The target is the tRNA adenosine(34) deaminase TadA from Buchnera aphidicola.

Target sequence: MCIDNTQYTSDLNSKKDQLWMQYALILANHAKFNGEVPVGAVLVFDGYMIGSGFNCSIANHDPTAHAEIFALKEGGKILKNYRLKNTTLYVTLAPCIMCLGAIIHSRINRLVIGTRHTFQKEKEYDTTYIFKKLQNKIIVDQSFFLKKCTTLITNFFKNKRH

Starting minibinder sequence: QNFEKLLKKLKKSGGKKRKILKYAIINIIAILESEDDEDEEISLEELAEIINVDDDEGDVELFKKIIKRLARKNKNNKKAQEAISALRKFLKSD

Co-folded model of the target and the binder:
Amino acid sequence: MCIDNTQYTSDLNSKKDQLWMQYALILANHAKFNGEVPVGAVLVFDGYMIGSGFNCSIANHDPTAHAEIFALKEGGKILKNYRLKNTTLYVTLAPCIMCLGAIIHSRINRLVIGTRHTFQKEKEYDTTYIFKKLQNKIIVDQSFFLKKCTTLITNFFKNKRH
Amino acid sequence: QNFEKLLKKLKKSGGKKRKILKYAIINIIAILESEDDEDEEISLEELAEIINVDDDEGDVELFKKIIKRLARKNKNNKKAQEAISALRKFLKSD
């Protein structure tokens, strides 16, 4: 079951929030067509995208090649700063423990999550502790596109079994 | 305006011209989508075209075609036209 988080509000899903999650979904679909876990991410500063990424761990032979990592790295290059103040990160799937650590270090202001579809491992490890630390410093919101993001990830794993 | 500041940041980041154009076009589409009553599926089509272009490969002519199409279909959007004008200047300056 999804983690209940009553601190998110749907009124924070402006038309711009919907646009950026929609673009993250397009990136996620690109990862899917490349045979990767379908995750996309977009980093926005001052209303403009300054970083993006999609999962390519298999293609790059790189266990750290997650959508969020690419988006954060590109943002850092463009802002010339590893602290990404006044930014929002949109991601189609709740970040794993590695990406949560990167997000905390990046000092982004806001994280918008498409789906919290759990693979159980996230609940049973230090993800809960790290997520609590993140929420003390970072606004965490739920995307309007919860259903689309959920369907994408669940369909991908169904098809992998065949 | 803020879009010209974005272009300067993108240029200073040391990115390839193609990546700068890709991000600039995506942000122009975001300007268009933030305006009410501008519902053209062409914007989603342009996003799909851009994603399929490899960051290390790509035809600047494809991006110029997309920019021309965006300019033609959105003549009444002042913010978008100003951003497109700034981007065209960037293209000519190398």

None of these binders has been made or assayed, and all structures and effects on binding are computed predictions.

## Round 1: N2L/L6V

N2L/L6V is predicted to impair binding relative to the starting design. Both binder positions, in the opening loop and helix 1, still lie against target Y48. Elsewhere, binder Y23 loses target I50 and I78, and binder L47 loses target I26, which suggests that the binder sits differently. The starting design remains the running best.

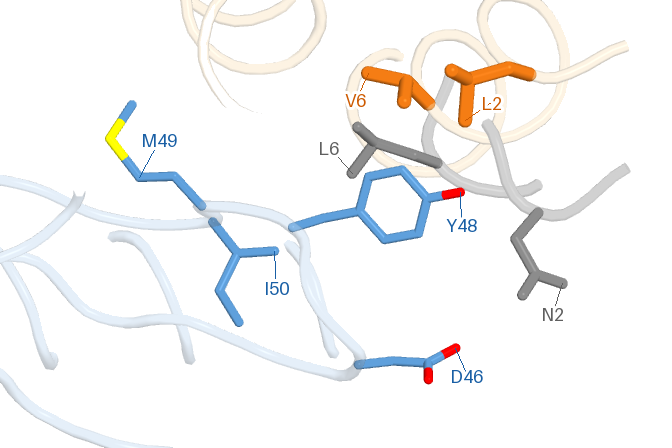
L6V and N2L are shown with target D46, Y48, M49 and I50, with old side chains gray, new ones orange and target residues blue. These views use one predicted model apiece and draw its polar contacts as dashes; the text follows the consensus of the predictions, so the two can differ.

## Round 2: Q1R/F3L/I31Y

Q1R/F3L/I31Y is predicted to impair binding severely and is discarded. All three binder positions withdraw from target Y48: R1 loses a marginal contact, L3 only grazes the ring that F3 rested against, and Y31 in helix 2 has no stable partner. Poorer coverage of this aromatic ring is a plausible cause.

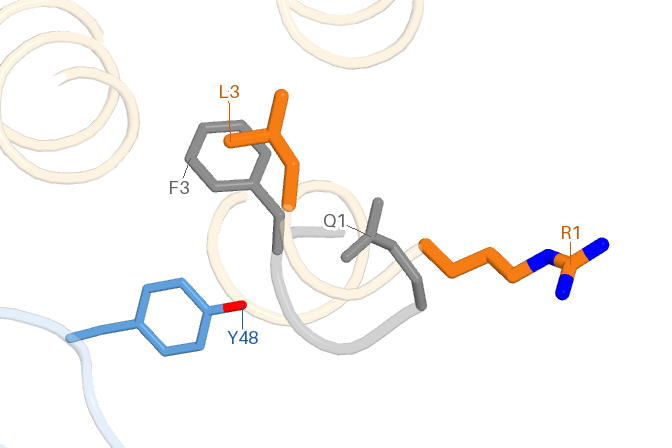
F3L and Q1R are shown with target Y48.

## Round 3: L6Y/I26V/N27I

Together, L6Y/I26V/N27I are predicted to impair binding, so the running best stands. In helix 2, binder V26 keeps the partners of the isoleucine, but nonpolar I27 cannot reproduce the hydrogen bond from N27 to the backbone of target M49. Binder Y6 bonds to that backbone instead, apparently without compensating, and binder Y23 and I31 also lose packing.

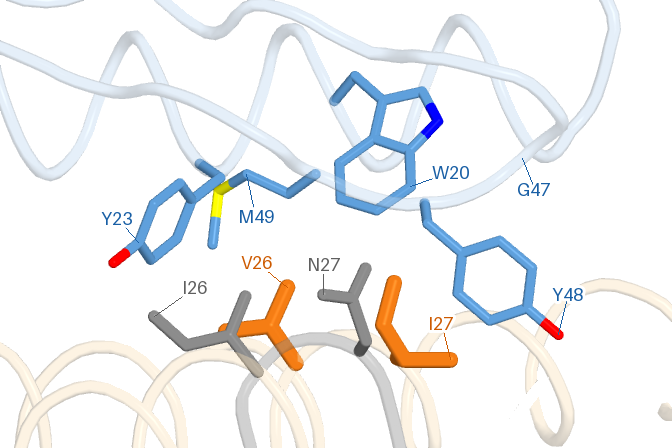
N27I and I26V appear with target W20, Y23, G47, Y48 and M49.

## Round 4: K9V/L10W/A30M

Predicted binding is essentially unchanged by K9V/L10W/A30M, which is not kept. Binder V9 joins position 10 against target I78, and M30 extends beyond target W20 to L19 and Y23. Binder Y23, however, loses target I78, which may offset the added hydrophobic contact.

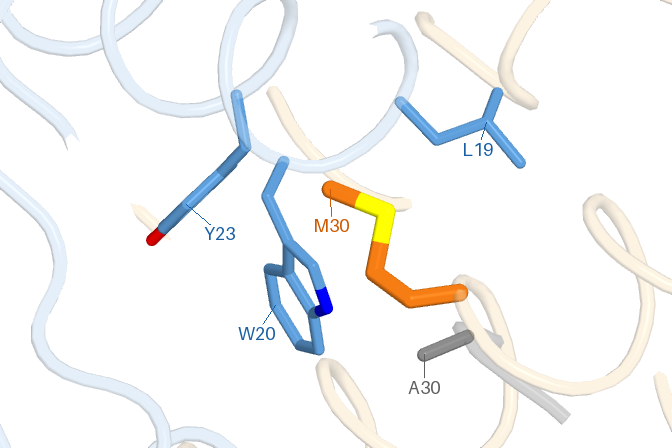
A30M is shown with target L19, W20 and Y23.

## Round 5: E33Q/E40Q

E33Q/E40Q is predicted to improve binding and gives a new running best. Binder Q33 in helix 2 rests on target L19 as the glutamate did, while loop position 40 has no lasting contact in either form. These contacts do not explain the gain, although removing negative charge may contribute.

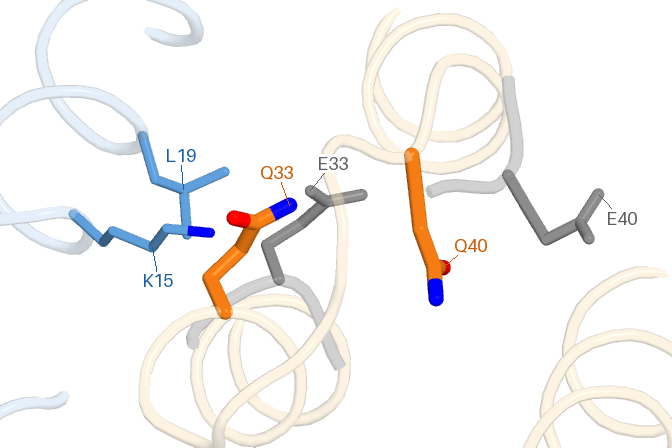
E33Q and E40Q appear with target K15 and L19.

## Round 6: K9R/S13P/Y23Q

K9R/S13P/Y23Q is predicted to impair binding greatly and is dropped. The variant cannot be placed reliably on the target, so its contacts are unknown. In the running best, binder Y23 lies across target M49, I50, G51 and I78 and hydrogen bonds to S52 and E74. Glutamine probably cannot fill this double role, and proline may distort helix 1 where binder S13 meets target I78.

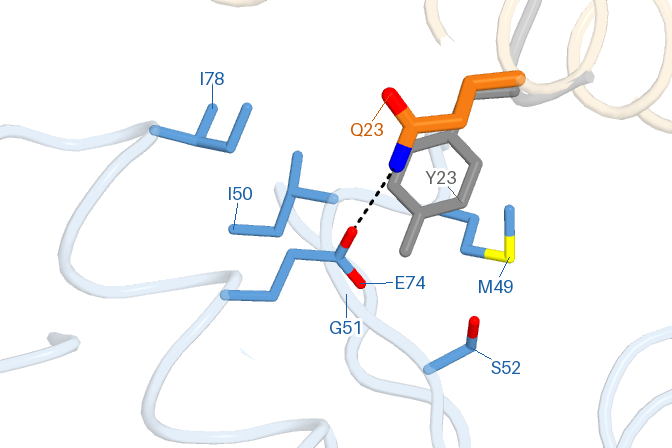
Y23Q is shown with target M49, I50, G51, S52, E74 and I78.

## Round 7: A30Q/I31V/I51V

The combination A30Q/I31V/I51V is predicted to improve binding, and all three replacements are carried forward. Binder Q30 retains target W20 and adds both packing and a backbone hydrogen bond with target L19. Binder V31 stays on target Y48, while V51 in helix 3 adds target Y23 to its partners I26, L27 and H30. These gains seem to outweigh the separation of binder I26 from target W20, though no single replacement can be credited.

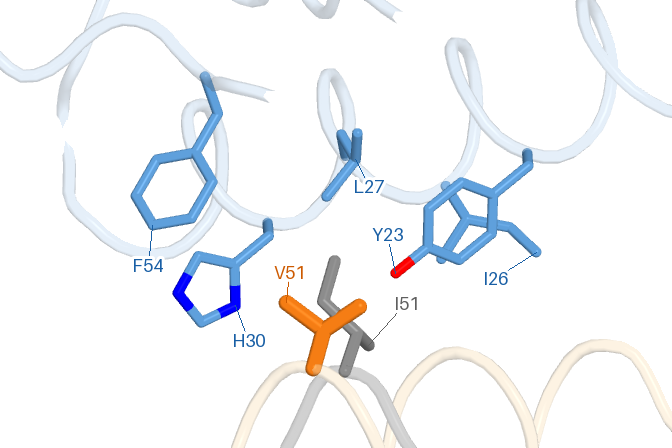
I51V appears with target Y23, I26, L27, H30 and F54.

## Round 8: Q30E/L44M

Q30E/L44M is predicted to impair binding and is set aside. Binder M44 in helix 3 keeps target Q22 and also reaches target I26. Binder E30 still touches target L19 and W20, but the backbone hydrogen bond disappears. Unlike an amide, a carboxylate cannot donate to a backbone carbonyl, which may account for the result.

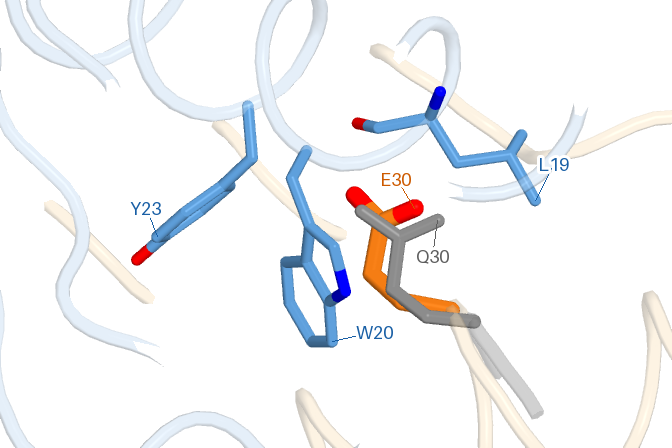
Q30E is shown with target L19, W20 and Y23.

## Round 9: Q30E/L44A/L47F

A large impairment of binding is predicted for Q30E/L44A/L47F, leaving the running best in place. Binder E30 again lacks the bond to target L19, and the short A44 no longer reaches target Q22. Binder F47 touches target Y23 as well as I26, but the ring either fails to compensate or is itself unfavorable.

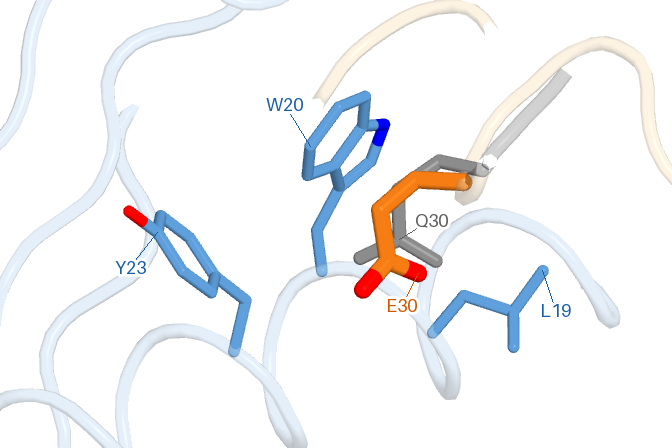
Q30E is drawn with target L19, W20 and Y23.

## Round 10: S13D/L44G/N52K

S13D/L44G/N52K is predicted to impair binding strongly and is not retained. Helix 1 gains contact, with binder D13 adding target K77 and binder K9 settling on target I78. In helix 3, however, G44 gives up target Q22, and K52 loses the hydrogen bond that N52 made to target H30. The damage plausibly lies there, especially as glycine tends to destabilize helices.

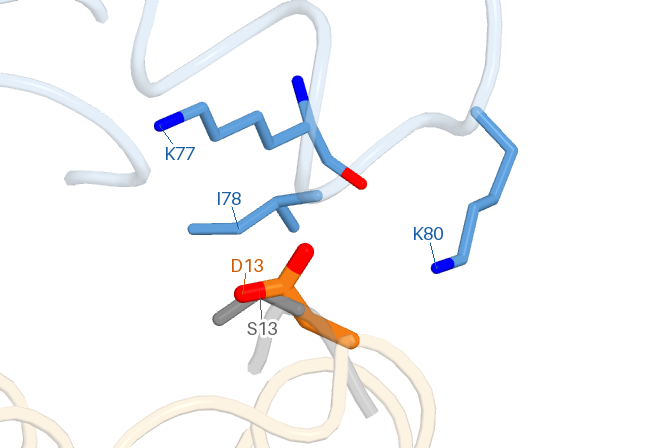
S13D appears with target K77, I78 and K80.

## Round 11: K12L/I26F

The pair K12L/I26F is predicted to impair binding sharply and is rejected. Binder position 12 only brushes target K80 in either form, and F26 keeps target Y23 and M49. Further along helix 2, Q30 loses its bond to target L19 and V31 leaves target Y48, suggesting that the bulky ring displaces the helix.

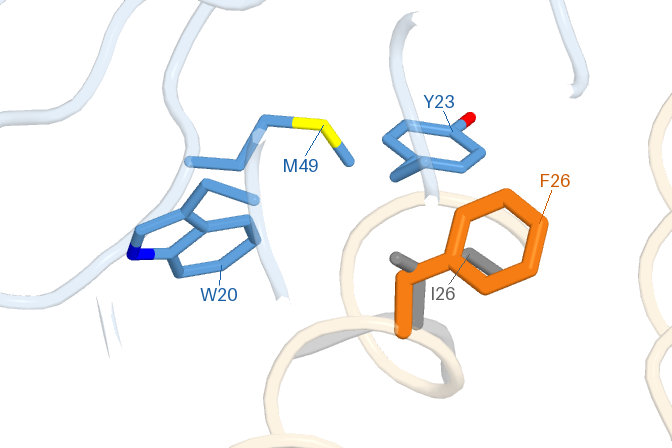
I26F is shown with target W20, Y23 and M49.

## Round 12: K19L

On its own, K19L is predicted to impair binding severely, so the lysine stays. Binder K19 in helix 2 forms a salt bridge with target E74, whereas the uncharged leucine finds no stable partner. With nothing else replaced, the lost charge pair is the likely cause.

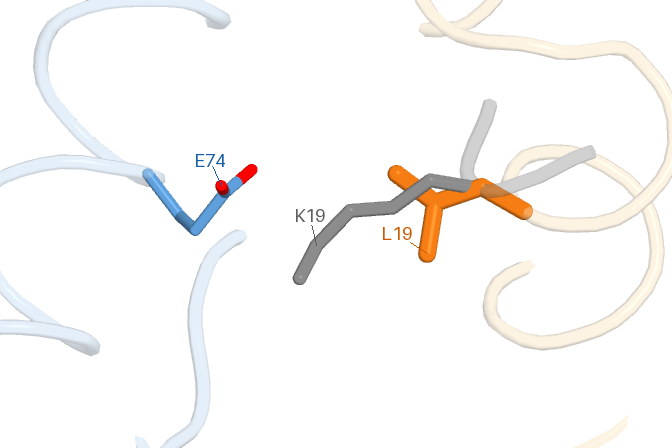
K19L is shown with target E74.

## Round 13: G15F

G15F is predicted to improve binding and enters the running best. The glycine, in the loop between helices 1 and 2, made no persistent contact, but phenylalanine lies against target E74 and I78. Binder K9 also gains target I78, while binder Y23 gives up target G51, I78 and its bond to the S52 backbone. The surface buried by the new ring appears to repay those losses.

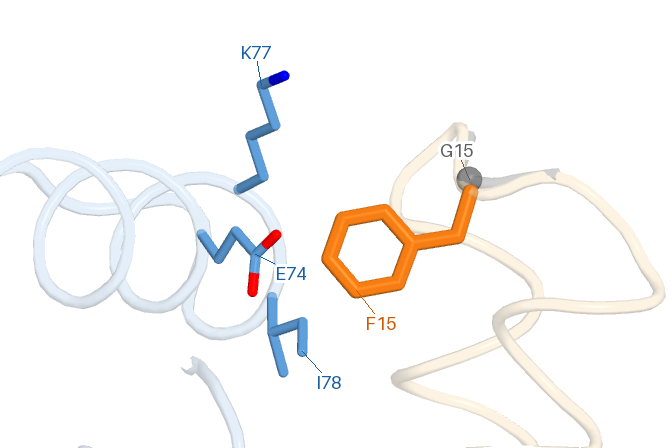
G15F appears with target E74, K77 and I78.

## Round 14: F3S/I26M

F3S/I26M is predicted to impair binding greatly and is discarded. Binder position 3 only skims target Y48 before and after, while M26 adds target L19 and W20. Binder Y23 gains contact with the target strand but loses its packing against target E74, K9 leaves target I78, and Q30 loses its bond to target L19. As with phenylalanine, a longer side chain at binder position 26 may shift helix 2.

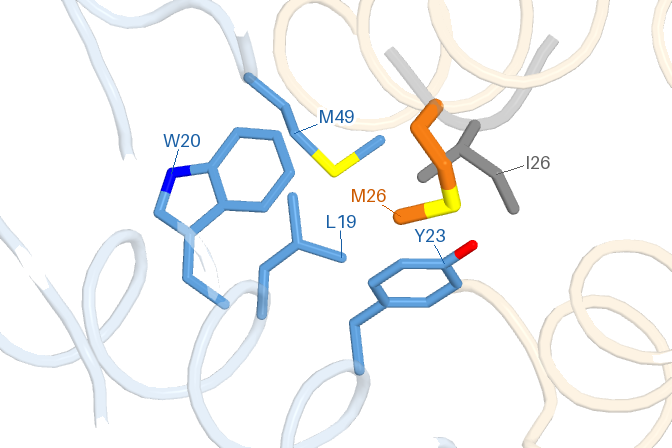
I26M is shown with target L19, W20, Y23 and M49.

## Round 15: L47E/V51P

Binding is predicted to be impaired by L47E/V51P, which is not adopted. Binder E47 trades target I26 for Y23, and P51 loses the valine's contacts with target Y23, L27 and H30. A charge probably suits this largely nonpolar patch poorly, and proline may disrupt helix 3.

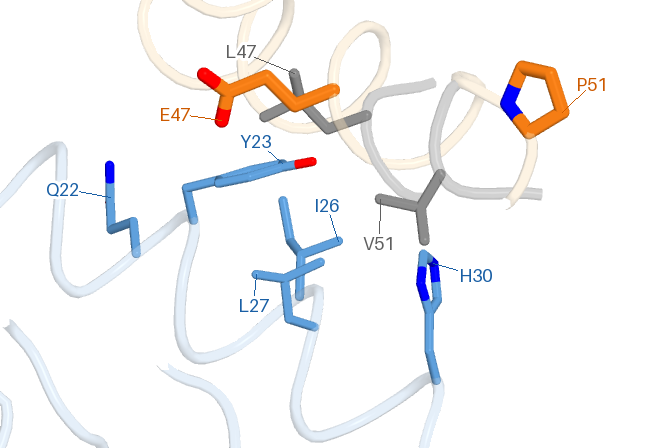
V51P and L47E appear with target Q22, Y23, I26, L27 and H30.

## The resulting design

The best design overall carries G15F/A30Q/I31V/E33Q/E40Q/I51V. It is predicted to bind far better than the starting design, and its interface is modelled with confidence.

Final sequence: QNFEKLLKKLKKSGFKKRKILKYAIINIIQVLQSEDDEDQEISLEELAEIVNVDDDEGDVELFKKIIKRLARKNKNNKKAQEAISALRKFLKSD

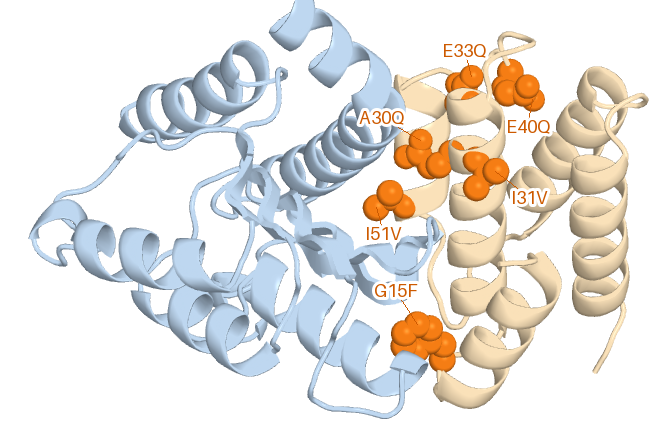
The final complex is shown with the target pale blue, the binder pale orange and side chains that differ from the start as orange spheres.

The clearest preferences come from single replacements: the predictions favor a lysine at binder position 19 to pair with target E74, and a phenylalanine at 15 to cover target E74 and I78. The others are inferred from combined replacements. Along helix 2, the predictions favor tyrosine at 23 to pack against target M49 and bond to S52 and E74, isoleucine at 26 against target Y23 and M49, and amides at 27 and 30 to bond to the backbones of target M49 and L19. Glutamines at binder positions 33 and 40 are jointly preferred to glutamates.

On the flanks, the predictions favor aliphatic binder residues at 6 and 31 against target Y48, and at 44, 47 and 51 along the target helix from Q22 to H30, with binder N52 bonding to target H30. They disfavor designs with phenylalanine or methionine at binder position 26, a carboxylate at 30, very small residues at 44, or proline in the contacting helices, and extra packing generally fails to rescue designs that lose the hydrogen bond to target L19.